Engineer: An aspartate on a strand of the target, a molybdenum-pterin-binding protein from the Terrabacteria group, faces tyrosines of our nanobody.

The target sequence is: MKLSAGNQFAGTVAKVSEGAVNGIVSIDVNGTIVSSTISMSAIRELGLEPGKKAYAVVKATDVMVGRGEHLALSARTDNVREHHPEKI

The starting nanobody is: QVQLQESGGGLVQAGGSLRLSCAASGRTSSIVYMGWFRQAPGKEREFVATILLVVGRPYYTDSVKGRFTISRDNAKNTVYLQMNSLKPDDTAVYYCAALDPPDGSVRLASMYDYWGQGTQVTVSS

The predicted pose of the binder on its target:
Amino acid sequence: MKLSAGNQFAGTVAKVSEGAVNGIVSIDVNGTIVSSTISMSAIRELGLEPGKKAYAVVKATDVMVGRGEHLALSARTDNVREHHPEKI
Amino acid sequence: QVQLQESGGGLVQAGGSLRLSCAASGRTSSIVYMGWFRQAPGKEREFVATILLVVGRPYYTDSVKGRFTISRDNAKNTVYLQMNSLKPDDTAVYYCAALDPPDGSVRLASMYDYWGQGTQVTVSS
């Protein structure tokens, strides 16, 4: 599959957290987990399930750059916008 | 709601081997990584090895590559750490940890939600 310009990270689906309308797909990219919220219809259409290969695709303009604490803050920390583990 | 139970620690001579086990119980279906961290007296807890449970892909800290092997048995919700060619510098309390998936690096202790009580590994000269 080819996409327009952007960052494409090959990975493995670690988990699919299903909701009624949307699901959360967690992709392991070489020991870094990246999550995406997409529709359940897209999850089914793409055949996403744990263990499958998938890409995390991010537009270059959506990538933010931080130094030091920003990298630590983008993980599971209290220093970023509120993060609720129970969200789907 | 995940409980982790380590076993297999002990005293061993340098050059020897030990196998650690960690059994997970409770709501284990949410766990995507299980791994090992260690803490020597006066030092910070450090990453040793972790494994992506769904496909068995391991990651190691550099100092244990080639000597330690992490593996999993998903039917038993258990991971193992085979530690060969042990050195006195490997002496530490080894903690099993499990990660429910948020975003971030699986090498960071702060990413892990569940922890075992620790098992002592002592490597004598």

What surrounds that aspartate?

Analyst: All structures and binding effects here are predictions, and none is a measurement. Numbering runs sequentially along each chain, with no antibody scheme. The aspartate is target Asp28, hydrogen-bonded to binder Tyr33 in CDR1 and Tyr59 in CDR2. Other CDR2 residues cover target Thr12, Pro50 and Gly51, while CDR3 reaches Lys15 and runs along Gly31, Ile33 and Ser35.

Engineer: The first trial changes aspartate 103 to histidine, in CDR3. Is the variant predicted to bind less well than the starting design?

Analyst: No, about as well. Binder Asp103 hydrogen-bonds to both the side chain and backbone of target Ser35. Histidine gives up the backbone bond but keeps the other and rests against the serine, which may compensate. The starting design stays.

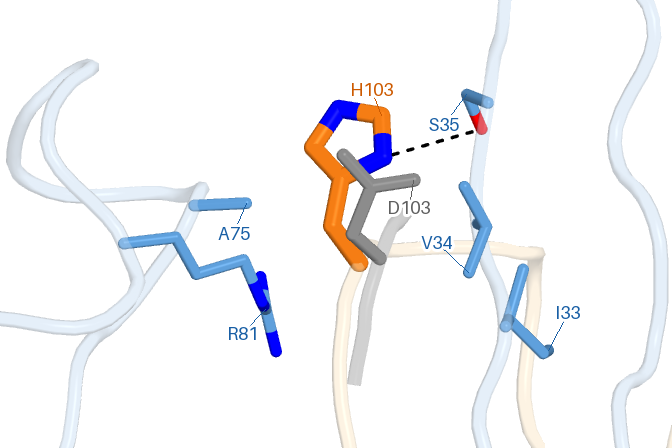
Aspartate 103 to histidine near target Ile33, Val34 and Ser35, with the old side chain gray, the new one orange and target residues blue. Dashes in these pictures mark polar contacts in a single prediction; the discussion ignores those that don't recur across predictions.

Engineer: Is the interaction likely to be reinforced by tyrosine 33 to lysine, in CDR1?

Analyst: No, likely undermined badly. Binder Tyr33 hydrogen-bonds to target Asp28 and lies against it and Ile33. Lysine could in principle pair with the aspartate, yet the variant has no reliable modelled pose. A flexible, charged chain is probably a poor substitute for the flat ring and its hydroxyl.

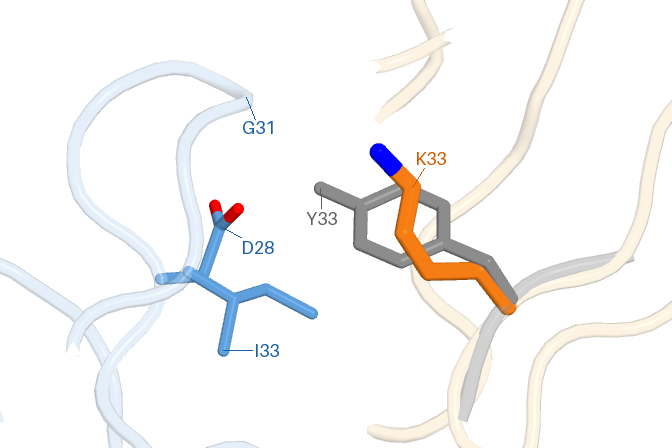
Tyrosine 33 to lysine, overlaid on the earlier pose, with target Asp28, Gly31 and Ile33.

Engineer: With aspartate 100 to leucine, in CDR3, does the binder lose predicted affinity?

Analyst: Yes, predicted affinity is lost. Binder Asp100 forms a salt bridge with target Lys15. With leucine the placement of the binder becomes uncertain, so its contacts cannot be read. A hydrocarbon side chain presumably leaves the lysine's amino group without a partner.

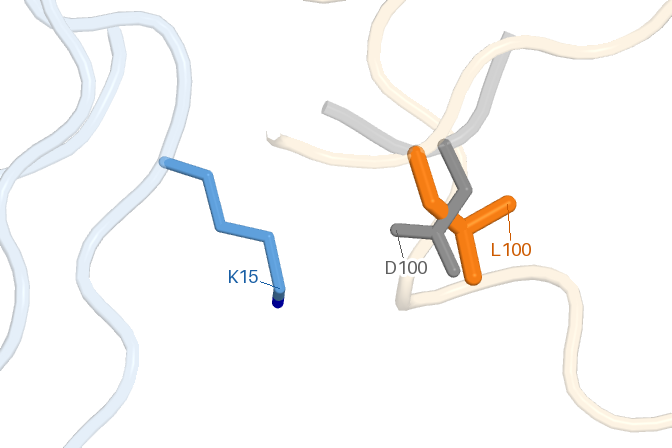
Aspartate 100 to leucine, with target Lys15.

Engineer: Take aspartate 100 to asparagine. Does its predicted binding retain, exceed or fall short of the starting level?

Analyst: It exceeds it. The salt bridge to target Lys15 becomes a hydrogen bond, and binder Leu52 gains contact with target Ala14. Taken with leucine, this suggests the position needs a polar partner for the lysine but can do without a charge, perhaps because an amide is less costly to bury. Asn100 is carried forward in the best design so far.

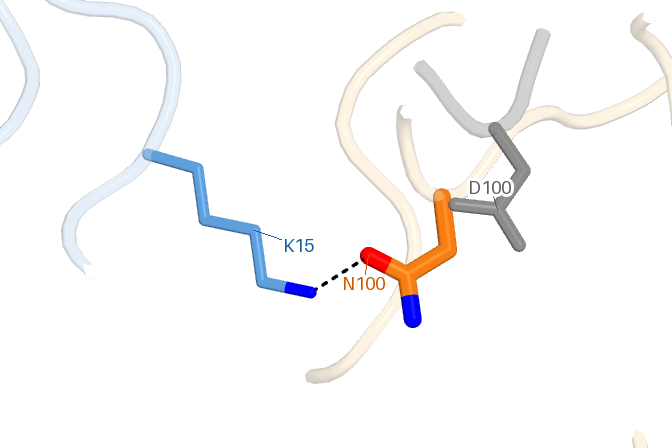
Aspartate 100 to asparagine, with target Lys15.

Engineer: If we introduce valine 55 to isoleucine, in CDR2, should we expect the binder to improve?

Analyst: No, expect a decline. Binder Val55 fits against target Thr12 and Gly51, whereas isoleucine keeps only Thr12. Binder Arg57 gains a salt bridge to target Asp28, but Leu52 leaves Ala14 and Tyr59 no longer rests against Asp28. The extra carbon may disturb a closely seated loop.

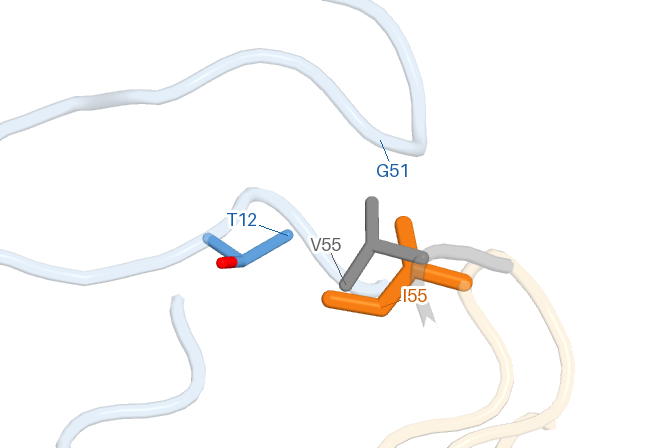
Valine 55 to isoleucine, with target Thr12 and Gly51.

Engineer: Does tyrosine 59 to glycine, also in CDR2, give weaker predicted binding than the best design so far?

Analyst: Yes, weaker. Binder Tyr59 covers target Asp28, Asn30 and Gly31, hydrogen-bonding to the aspartate and the glycine's backbone. Gly59 makes no lasting contact. Binder Leu52 also slips off target Ala14, and Pro101 and Val106 off Ile33, so the ring may support its neighbours. The Arg57 salt bridge to Asp28 appears again, without making up the loss.

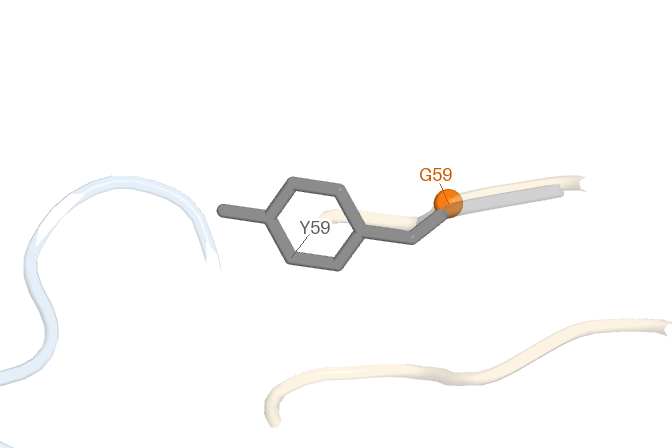
Tyrosine 59 to glycine, with the old binder overlaid on the new pose and no target residue near enough to draw.

Engineer: Is glycine 104 to tryptophan, in CDR3, likely to strengthen the interaction?

Analyst: No, it likely leaves it about as it is. Either residue makes a main-chain hydrogen bond with the backbone of target Ile33, and the indole adds no contact. The binder shifts, loosening Tyr33 against target Asp28 and Pro101 against Lys15 and Ile33. The backbone seems to be what counts here, and Gly104 stays.

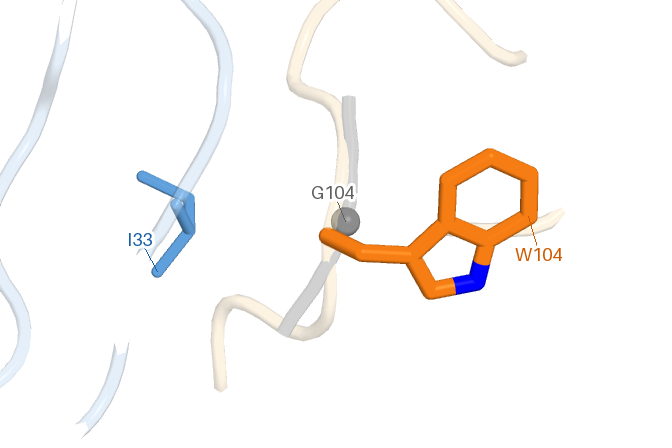
Glycine 104 to tryptophan, with target Ile33 and the old binder overlaid on the new pose.

Engineer: Does valine 32 to isoleucine, in CDR1, cost predicted affinity?

Analyst: Yes, predicted affinity drops. Binder Val32 touches target Ala14 and Lys15, and isoleucine reaches Ile33 as well. But binder Asn100 loses its hydrogen bond to Lys15, Leu52 leaves Ala14, and Tyr59 eases away from Asp28. The larger side chain probably gains its contact by crowding others.

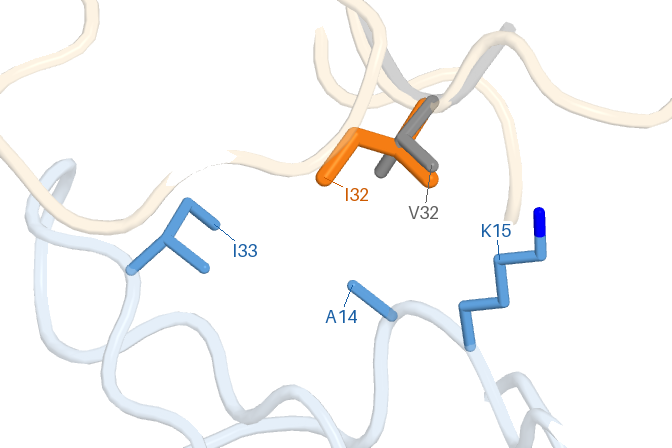
Valine 32 to isoleucine, with target Ala14, Lys15 and Ile33 and the old binder overlaid on the new pose.

Engineer: Consider methionine 111 to tryptophan, in CDR3. Does predicted binding match, exceed or fall short of the best design so far?

Analyst: It exceeds it by a wide margin. Binder Met111 only grazes target Ile33. Tryptophan lies against target Arg76, Arg81 and His84, with a backbone hydrogen bond to Arg81. A broad aromatic ring suits the flat faces of arginine and histidine, which may explain the gain.

Elsewhere, binder Tyr33 meets target Ala14, Leu99 meets Ile33, and the Pro101 backbone bonds to Lys15, although Asp103 loses its bond to Ser35. Trp111 joins Asn100 in the best design so far.

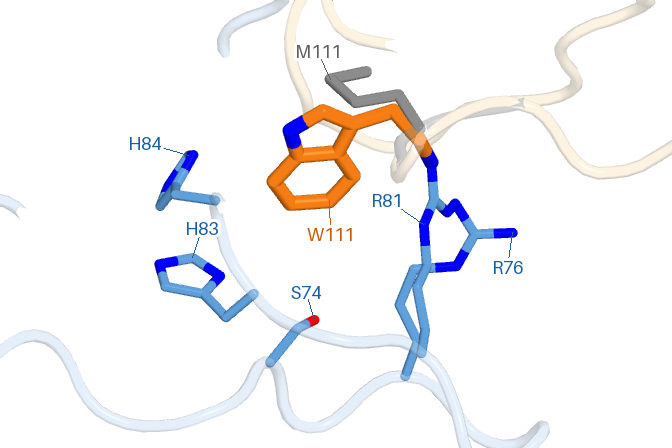
Methionine 111 to tryptophan, with target Arg76, Arg81 and His84 and the old binder overlaid on the new pose.

Engineer: Should we expect an improvement from tyrosine 33 to leucine?

Analyst: No, expect a steep decline. Binder Tyr33 now contacts target Ala14, Asp28 and Ile33, still hydrogen-bonding to the aspartate. With leucine, no dependable pose emerges. Neither lysine's charge nor leucine's greasiness replaces it, so the site appears to need ring and hydroxyl together, though these trials do not separate their roles.

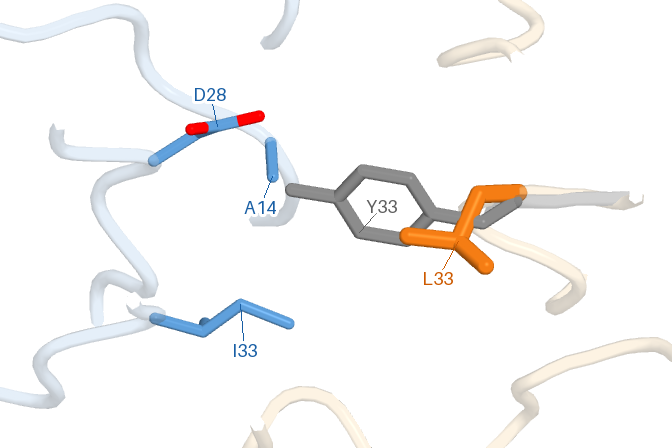
Tyrosine 33 to leucine, overlaid on the earlier pose, with target Ala14, Asp28 and Ile33.

Engineer: Is the variant with serine 110 to phenylalanine, in CDR3, predicted to bind less well?

Analyst: Yes, far less well. Binder Ser110 just brushes target His84, while phenylalanine brushes Ile33 as the whole binder shifts. Binder Val32 picks up target Ile33, and Tyr33 trades Ala14 for Gly31. Pro101 no longer lies against Lys15, and Pro102 loses a backbone hydrogen bond to target Ser26. The harm seems to come from displacing the wider interface.

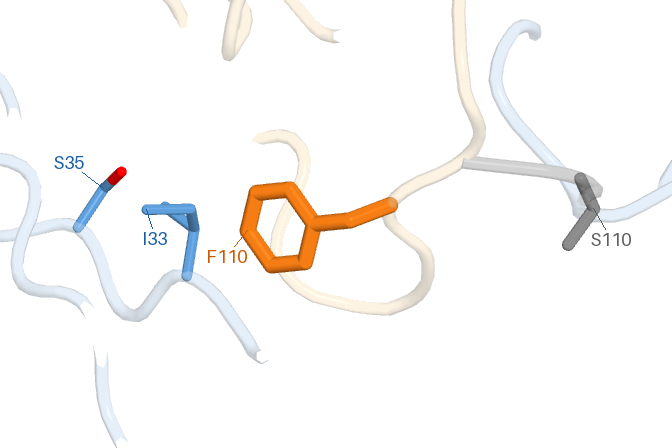
Serine 110 to phenylalanine, with target Ile33 and Ser35 and the old binder overlaid on the new pose.

Engineer: Is the interaction likely to be reinforced by serine 110 to leucine?

Analyst: No, likely much undermined. The serine's light touch on target His84 goes, and leucine finds no stable partner. The binder shifts much as with phenylalanine: Tyr33 moves from target Ala14 to Gly31, and the Pro102 bond to Ser26 breaks. Binder Val55 also leaves target Gly51. Hydrophobic bulk here apparently favors a poorer arrangement.

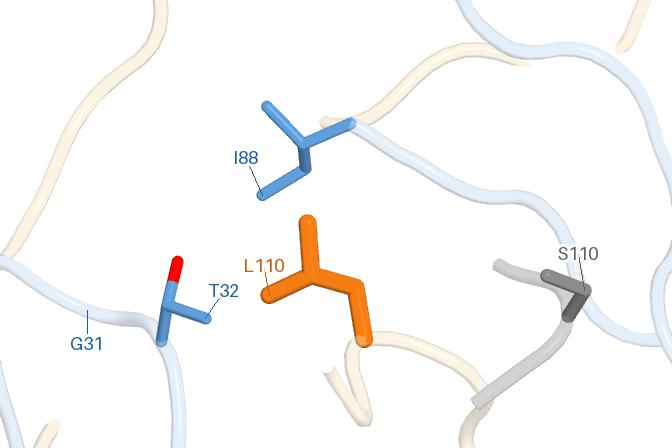
Serine 110 to leucine, with target Gly31, Thr32 and Ile88 and the old binder overlaid on the new pose.

Engineer: Does aspartate 103 to leucine lose predicted affinity?

Analyst: Yes, some is lost. Binder Asp103 now only skims target Ile33, Ser35 and Arg76, and leucine skims the first two. The binder's Pro102 backbone switches its bond from target Ser26 to Ser35, while Tyr33 leaves Ala14 and Val106 leaves Ile33. Since histidine was tolerated earlier, polarity may matter more than charge.

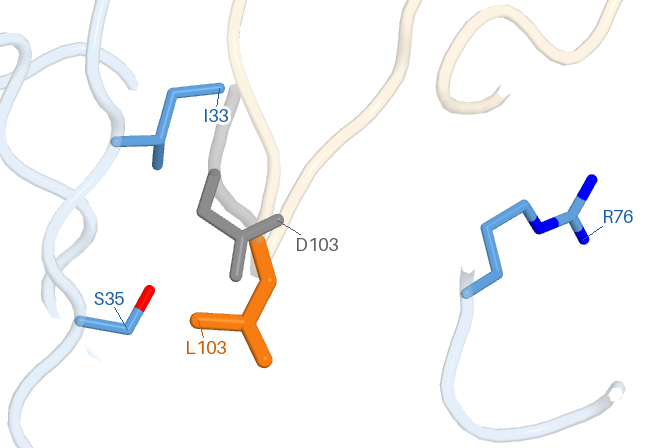
Aspartate 103 to leucine, with target Ile33, Ser35 and Arg76.

Engineer: With tryptophan 111 to isoleucine, does predicted binding hold, rise or fall short?

Analyst: It falls far short. The contacts of binder Trp111 with target Arg76, Arg81 and His84 vanish, and isoleucine forms no persistent replacement. The pose shifts, and the contacts that binder Tyr33, Leu99 and Pro101 gained alongside tryptophan go too. With methionine also inferior, the large ring seems to supply something hydrophobicity alone cannot.

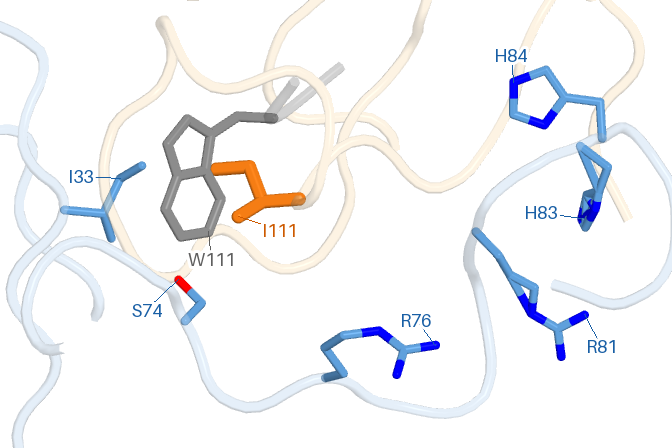
Tryptophan 111 to isoleucine, with target Ile33, Arg76, Arg81 and His84.

Engineer: If we introduce proline 102 to isoleucine, in CDR3, should we expect improvement?

Analyst: Yes, improvement is expected. Both residues hydrogen-bond through their backbone to target Ser26. Binder Tyr33 and Leu52 actually sit less closely against target Asp28, and Leu99 leaves Ile33, so the contacts do not explain the gain. Removing proline's ring might let the loop relax. Ile102 is carried forward with Asn100 and Trp111.

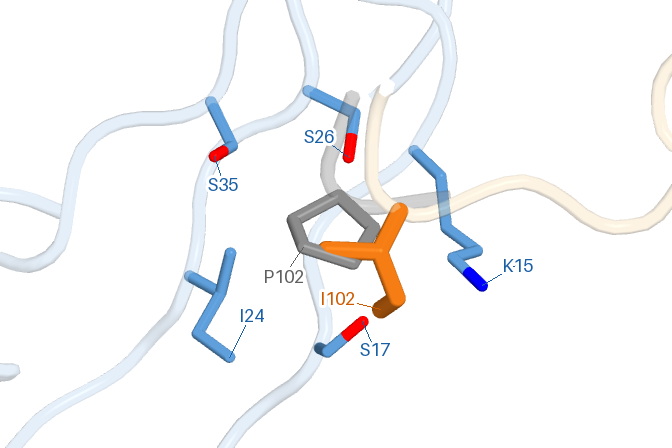
Proline 102 to isoleucine, with target Lys15, Ile24, Ser26 and Ser35.

Engineer: Is the variant with serine 110 to aspartate predicted to bind less well than the best design so far?

Analyst: No, about as well. Binder Ser110 lightly touches target His84, Glu86 and Lys87, and aspartate is similarly marginal beside His83, His84 and Pro85. Set against phenylalanine and leucine, this suggests a small polar residue suits this edge of the interface. Ser110 stays.

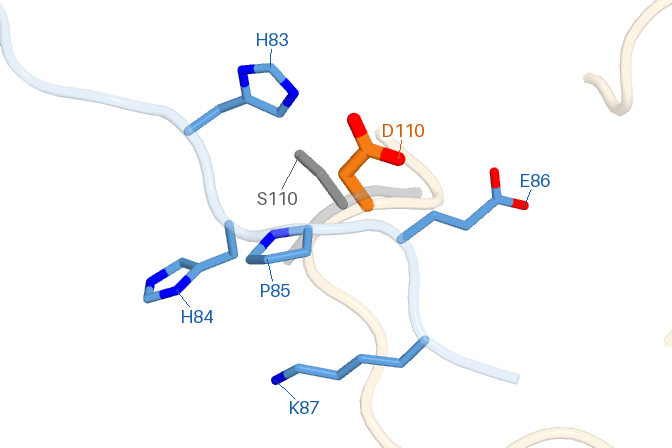
Serine 110 to aspartate, with target His83, His84, Pro85, Glu86 and Lys87.

Engineer: With Ile102 now beside it, is aspartate 103 to leucine likely to reinforce the interaction?

Analyst: No, it likely undermines it again. Both side chains make only glancing contact with target Ile33 and Ser35, and the binder's Ile102 backbone gains a bond to Ser35. Those contacts do not account for the decline, but it agrees with a preference for polarity at 103.

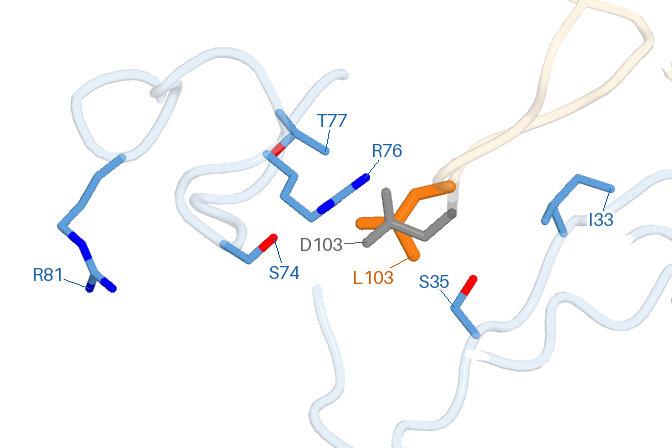
Aspartate 103 to leucine in the Ile102 design, with target Ile33, Ser35, Arg76 and Arg81.

Engineer: Which design is best overall?

Analyst: The one combining aspartate 100 to asparagine, proline 102 to isoleucine and methionine 111 to tryptophan. It is predicted to bind far better than the start, with a confidently modelled interface.

Its sequence is: QVQLQESGGGLVQAGGSLRLSCAASGRTSSIVYMGWFRQAPGKEREFVATILLVVGRPYYTDSVKGRFTISRDNAKNTVYLQMNSLKPDDTAVYYCAALNPIDGSVRLASWYDYWGQGTQVTVSS

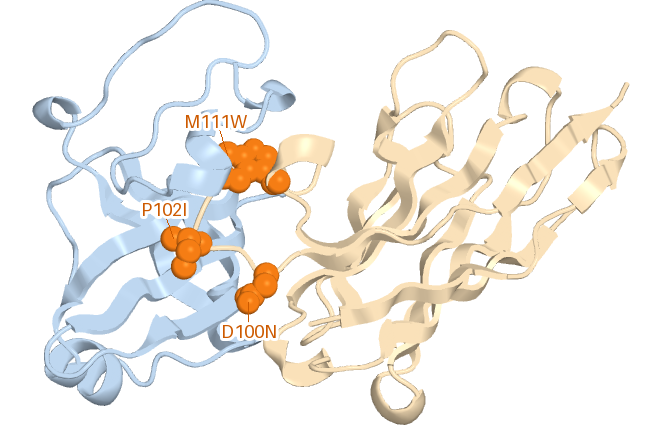
The whole final complex, with the target pale blue, the binder pale orange and side chains that differ from the start as orange spheres.

Engineer: What does this target want from a binder?

Analyst: The predictions favor tyrosines at binder positions 33 and 59, bonded to target Asp28, and a neutral polar asparagine at 100 for Lys15. They favor tryptophan at 111, which in the final model lies against target Arg81 and Lys87. CDR3 also holds on through backbone bonds from 102, 104 and 106 to target Ser26, Ile33 and Gly31, with isoleucine preferred to proline at 102.

They favor keeping compact valines at binder positions 32 and 55, a polar residue at 103 and a small polar one at 110. They argue against stripping the aromatic rings from 33, 59 or 111, enlarging those valines, or putting hydrophobic side chains at 100, 103 or 110.